# Reading a minibinder's interface with a cobalamin-binding protein

The surface this binder covers belongs to a cobalamin-binding protein from Chloroflexota. It is built mostly from helices, and it mixes aliphatic side chains and glycines with polar and charged groups.

Target sequence: MIPTEIAQKLGSALTQGDKDAAVAATQEALAQGIAPVALVQEVIVPALTEVGRRFEDLDIFLPELMAAGEAGNACTDLIEQAILKSGSQMQAEGTVVIGTVKGDIHDIGKNIVASLLKAQGFKVIDLGKDVPAARFLEAAETSHADIIAASALMSITRAGARDVAILLHDRGVRNQFLYIVGGGSITQEYADEIAADGFSETGSGAVELAKSLMAKKRGA

The binder is a helical minibinder of 65 residues.

Starting sequence: NNLRRRMRKLFAIFLKLFERFEDLARRMRDDDDDDDEDELDRLGQALQNFVKIYSLAYRIYRARQ

Folding the sequences together gives this model.
């Protein structure tokens, strides 16, 4: 149980986007022995939900949303560090190597998909943007990945998704990995053409696809 | 139980904002180069922060099962 004073102090700091106050309240709570998980579940999530609601209702605008998100992030970084010191480990749903293909520098959507995959229990190796096909394979082998996920936003860069598929085939390792593709320039028809294991048009769809493919892999 | 409902609310808000972000990014890629790219980047960063917070909350929730 979180003392009311600490909960109100942290919650208020978060909803006001006061990063320094939020961090100080989090540190105080942790120093008093308050469970890190309780801070996230009972204070941070509700506060950020309220901020999001206010933004959706046009009661606040983008600068306020950003400030609250940054304050919340700083607090969750501290809390995650405290959880790691406790030695807690969670079993992964699978390991995904993700990146935006070579020649494509648009990675904000890919970053959000990576975070959604993490939220659903996947271990994510994020290669960033402008990633050559060889880097996808190297990372997938090193991490023993289950899934390779390639994003291509532009029509002129979608060939990079084909290049990954070609490389996997040429190296004789295509069957070692599930290969999924997405992004604004990718269609189901193109995914079929390059023999990807799946295609997703949306970020939430990418997560459901990854979960479905892992379930099939484990059932086979 | 109340935690699962709270996490669902946060995720629903995130999905609505993410759809708005994806639509805006698509339109700006199809049109001219625009200084509103700074606004798009800020919205994307805000969304990343929210989903990172959600991700930690969910992992904590799963660890308690």

Every structure and every effect on binding described here comes from computation, not experiment. Each mutant is made from the best design so far, called the template, and compared with it. The first template is the starting design, which cannot be placed on the target with confidence.

## Around target residues 108–120

When introduced together, F21N and D41N have no appreciable effect on predicted binding. Binder N21 on helix 1 only grazes target I112, and binder N41 on helix 2 finds no lasting partner. Neither substitution is kept.

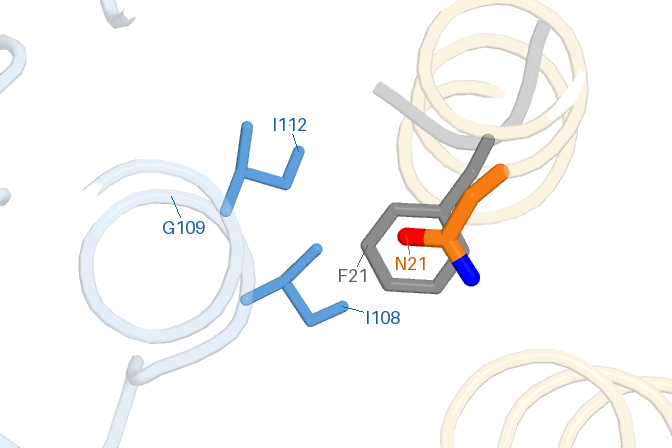
Binder F21N is shown near target I108, G109 and I112, with the old side chain gray, the new one orange and target residues blue. Dashes in these pictures mark polar contacts in a single prediction; the text goes by what most predictions agree on, which may be fewer bonds.

K16A with Y54W: predicted binding improves greatly over the template. Binder W54 rests against target A119, while binder A16 just brushes target E56. A broad indole ring can bury the surface around a small alanine, and alanine favors a helix, so either substitution could contribute. Both pass into the new template.

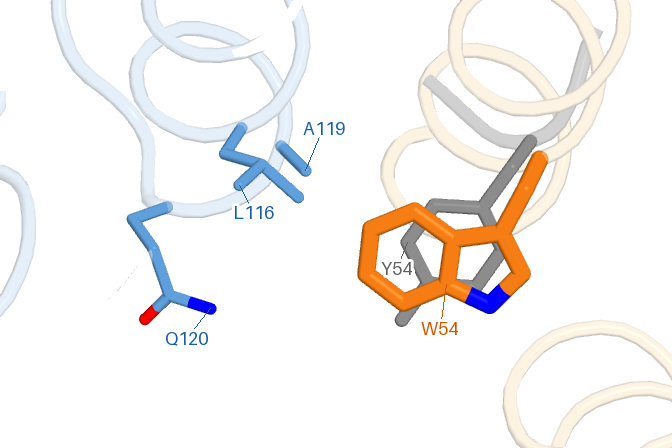
Binder Y54W is shown with target L116, A119 and Q120.

If G44V is made, the binder is expected to bind far worse. Binder G44 makes only glancing contact with target I108, and with valine there the complex has no reliable arrangement. A branched side chain may not fit in the space available. Glycine stays.

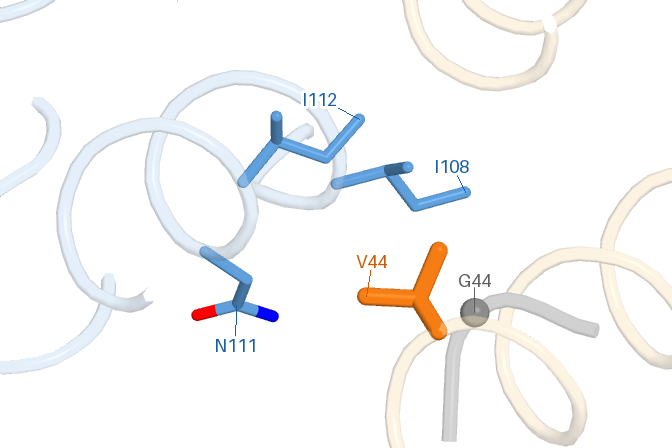
Binder G44V is shown with target I108, N111 and I112.

## Along binder helix 2

The mutant carrying I53T and I60S is predicted to bind much more weakly than the template. Binder I53 nestles among target L48, G72, N73 and T76, and binder I60 lies against target V37, V40, Q41 and I83. The mutant cannot be placed reliably, perhaps because smaller, hydroxyl-bearing side chains suit these largely nonpolar patches poorly. Both isoleucines stay.

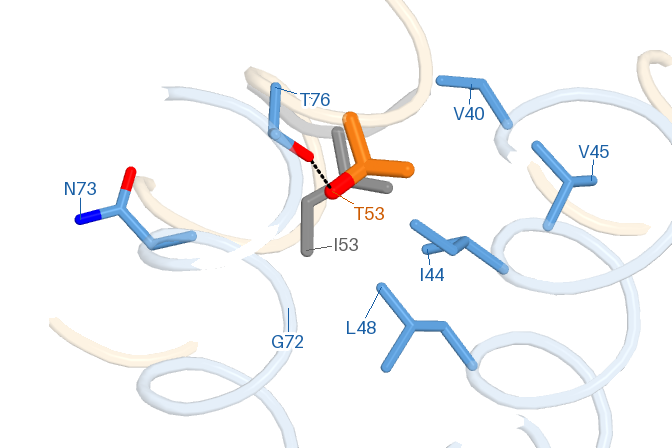
Binder I53T is shown among target residues including L48, G72, N73 and T76.

Introducing L47F and V51T severely impairs predicted binding. In the template, binder L47 grazes target I112, and binder V51 sits against target I112, S115 and L116. The mutant has no dependable position. Phenylalanine might crowd the site, or threonine might bury an unpaired hydroxyl, and neither is kept.

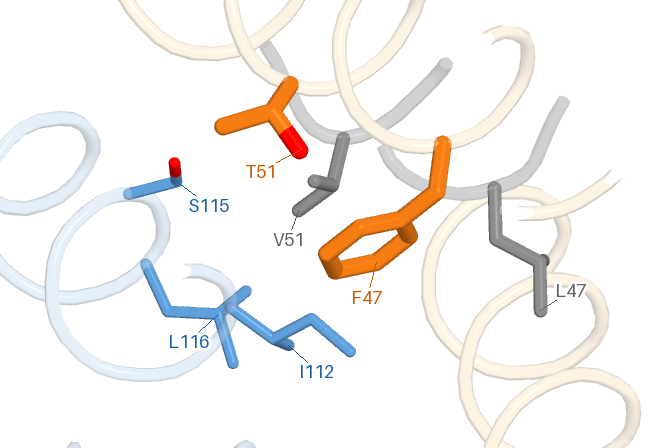
Binder V51T and L47F are shown with target I112, S115 and L116.

A57M with R62V: computed binding deteriorates sharply. Binder A57 lightly touches target V40 and V45, and binder R62 hydrogen-bonds to the backbone of target A119. No trustworthy complex emerges for the mutant. Methionine may be too long for its space, and a valine side chain cannot donate that hydrogen bond. The template stands.

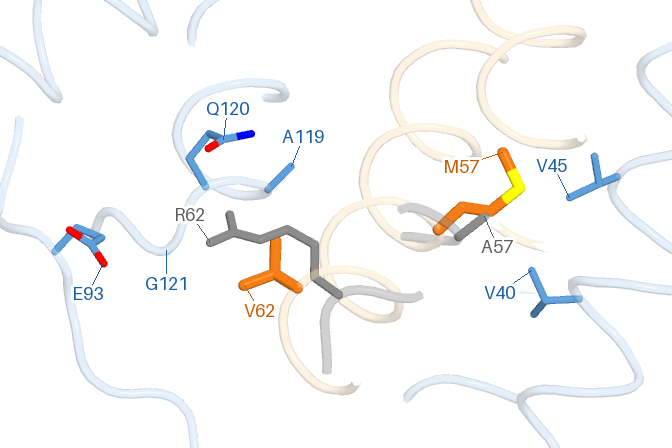
Binder A57M and R62V are shown with target residues including V40, V45, A119 and Q120.

## Where both binder helices meet the target

If I13T and Q48D are made, the binder is expected to bind worse. Binder T13 keeps the isoleucine's contact with target G52 and adds a hydrogen bond to target E56. Binder Q48, however, lies against target I108 and N111 and hydrogen-bonds to the latter, whereas the shorter aspartate scarcely reaches N111. Elsewhere, binder N49 gains contact with target E70, but binder V51 leaves target I112 and binder K52 loses its salt bridge to target D77. The losses plausibly outweigh the gains, and the pair is dropped.

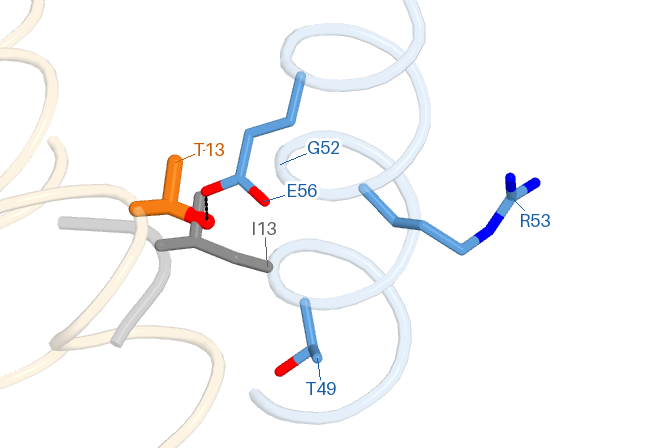
Binder I13T is shown with target T49, G52, R53 and E56.

With L43W and I53T, the binder is predicted to bind much more weakly. Binder L43 only brushes target L62, while binder I53 fills the patch around target L48 and G72. The mutant has no reliable placement and is set aside. This second setback involving I53T suggests that the site prefers a nonpolar side chain, although the bulky tryptophan could also be responsible.

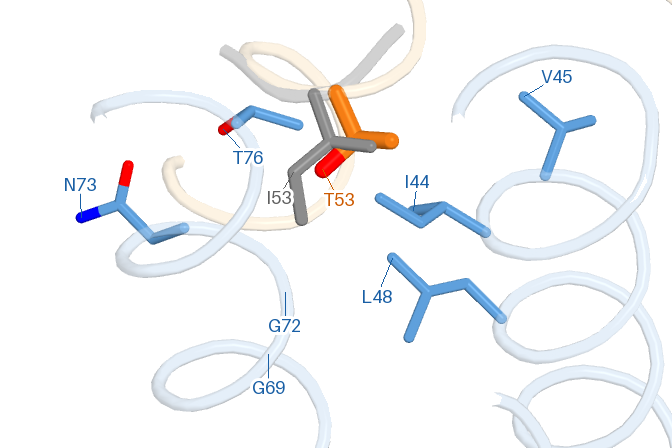
Binder I53T is shown among target residues including L48, G69, G72 and T76.

Introducing L3Y and S55A improves predicted binding. Binder L3 touches target Q41, and the longer tyrosine reaches target V45 as well. Binder S55 touches target S115 and hydrogen-bonds to the backbone of S115 and A119; alanine gives up those bonds but fits against both residues. Binder R6 also gains contact with target T49, and binder L56 with target V40. Broader packing may more than repay the lost bonds, and both substitutions join the template.

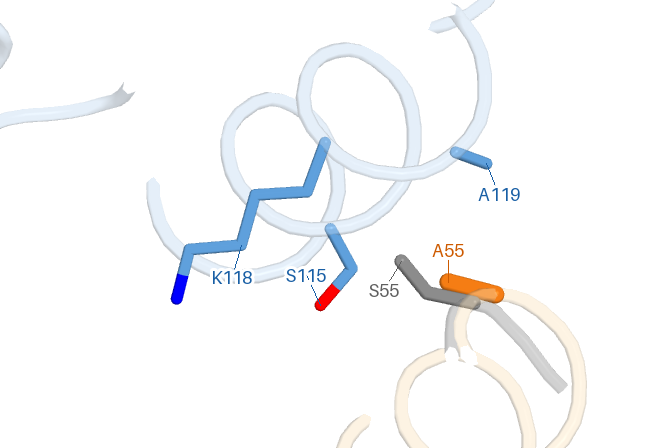
Binder S55A is shown with target S115, K118 and A119.

## Aromatic rings near target L116 and A119

Y58A: modelled binding falls far below the template's. Either side chain at binder position 58 touches target A119. Farther away, binder R62 gains a salt bridge to target E93, and binder L17 loses contact with target L65. These contacts do not readily explain so large a drop, though the ring may help seat the binder. Tyrosine stays.

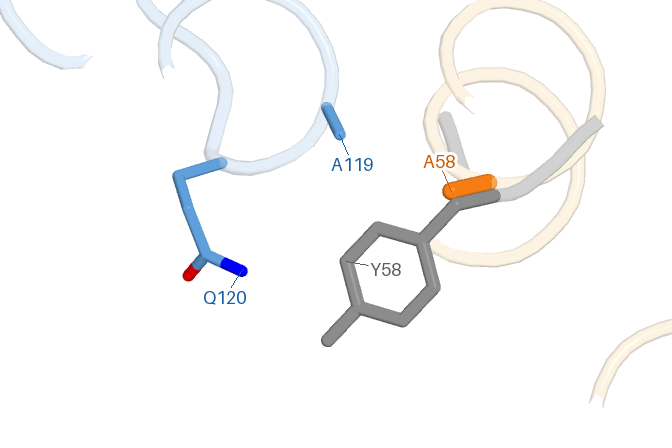
Binder Y58A is shown with target A119 and Q120.

If F11G is made, the binder is expected to bind far worse. Binder F11 only grazes target L116, and glycine has no steady partner. Binder I13 gains contact with target E56 and binder A46 with target L65, but binder R6 leaves target T49 and binder F14 leaves target I112. Replacing a large ring with flexible glycine may loosen helix 1, so even a residue with little target contact can matter. Phenylalanine is retained.

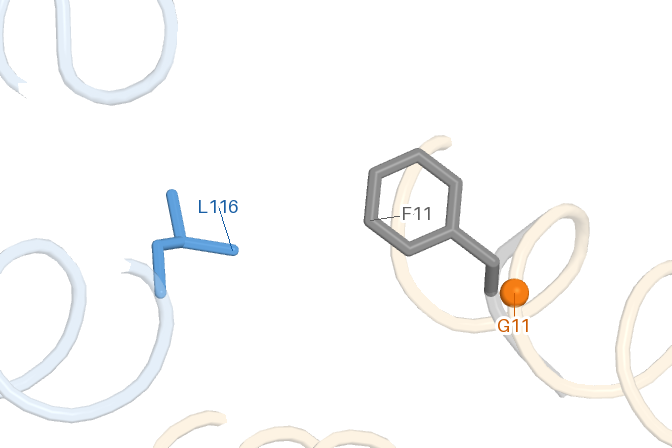
Binder F11G is shown with target L116.

## Aliphatic patches and their polar neighbors

The L10I mutant is predicted to bind more strongly than the template. Binder L10 rests on target L48, while isoleucine touches both V45 and L48. Moving the branch closer to the backbone apparently suits this nonpolar patch, even though binder V51 loses contact with target I112. L10I enters the template.

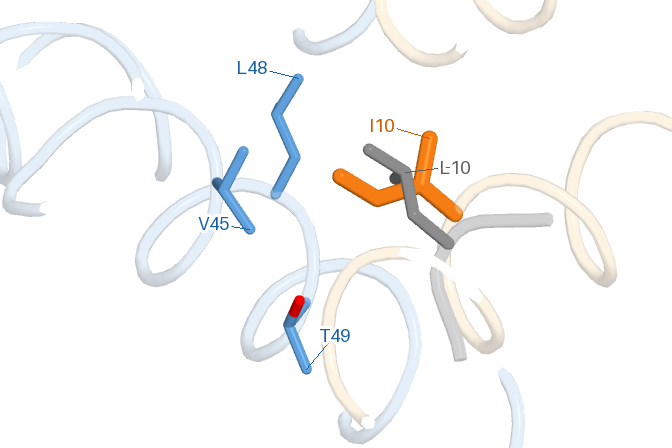
Binder L10I is shown with target V45, L48 and T49.

When introduced together, V51I and I60L greatly impair predicted binding. Binder position 51 touches target S115 before and after, and binder position 60 keeps target V37 and V40 while trading Q41 for I83. Binder L47 loses contact with target I112, and binder L56 with target V40. These modest changes of shape may nudge helix 2 out of place, and neither is kept.

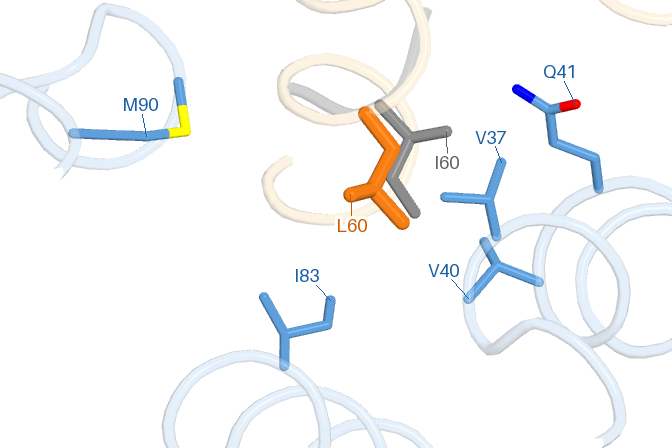
Binder I60L is shown with target V37, V40, Q41, I83 and M90.

I60L with R64Q: predicted binding holds about steady. Binder L60 again trades target Q41 for I83, and binder L56 again leaves target V40. Binder Q64 preserves the arginine's hydrogen bond to target Q41 but not its packing there. Since I60L is tolerated here, suspicion for the previous drop shifts toward V51I. The template is unchanged.

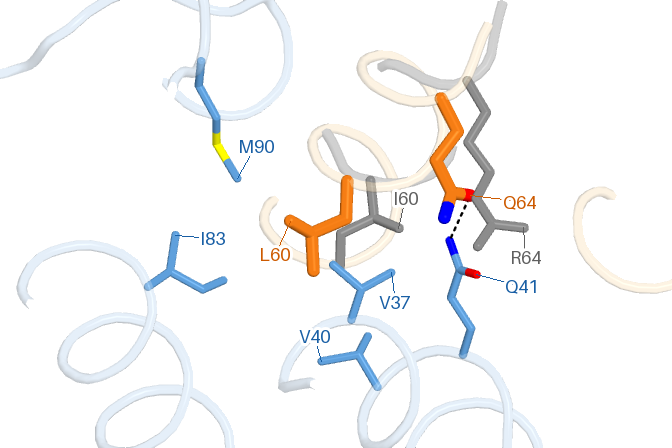
Binder I60L and R64Q are shown with target V37, V40, Q41, I83 and M90.

If N49D and V51I are made, the binder is expected to bind worse. Binder D49, like the asparagine, touches target G69 and N73 and hydrogen-bonds to N73, and binder position 51 still meets target S115. The unchanged contacts do not explain the decline. An extra carbon at position 51 may be unwelcome, but V51I is never tested alone, and the new negative charge could also matter. Neither is kept.

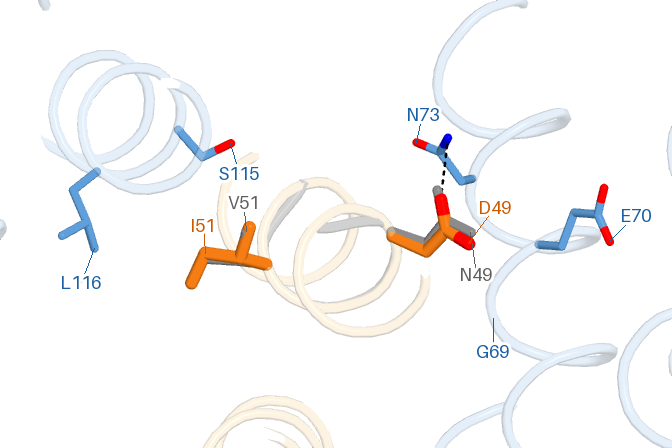
Binder N49D and V51I are shown with target G69, E70, N73, S115 and L116.

## The whole interface

The best design carries L3Y, L10I, K16A, Y54W and S55A. It is predicted to bind far better than the start, with a confidently modelled interface.

Final sequence: NNYRRRMRKIFAIFLALFERFEDLARRMRDDDDDDDEDELDRLGQALQNFVKIWALAYRIYRARQ

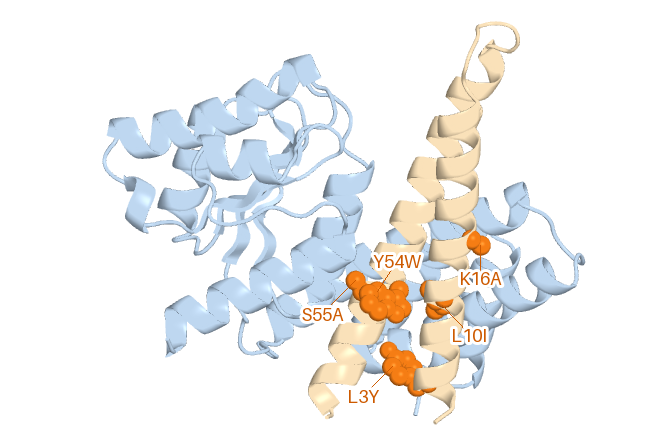
The final complex shows the target in pale blue and the binder in pale orange, with side chains that differ from the start as orange spheres.

The predictions favor a broad nonpolar face spread over both binder helices. Isoleucines at binder positions 10, 53 and 60 cover the stretch from target V37 to L48, joined by binder Y3. Binder F14, F18, F21 and L47 cover target I108 and I112. Around target A119, the favored arrangement is aromatic binder W54 and Y58 with small A55.

Polar side chains complete the modelled interface. Binder Q48, N49 and R64 hydrogen-bond to target N111, N73 and Q41, respectively, and binder R62 to the backbone of target Q120. Positive charges at binder K52 and R59 pair with target D77 and E80.

The clearest predicted penalties come from replacing binder G44 with valine or stripping the ring from F11 or Y58. Less certainly, because the evidence comes from paired substitutions, the predictions favor keeping valine at binder position 51, avoiding small polar side chains at 53 and 60, and avoiding aspartate at 48 and 49.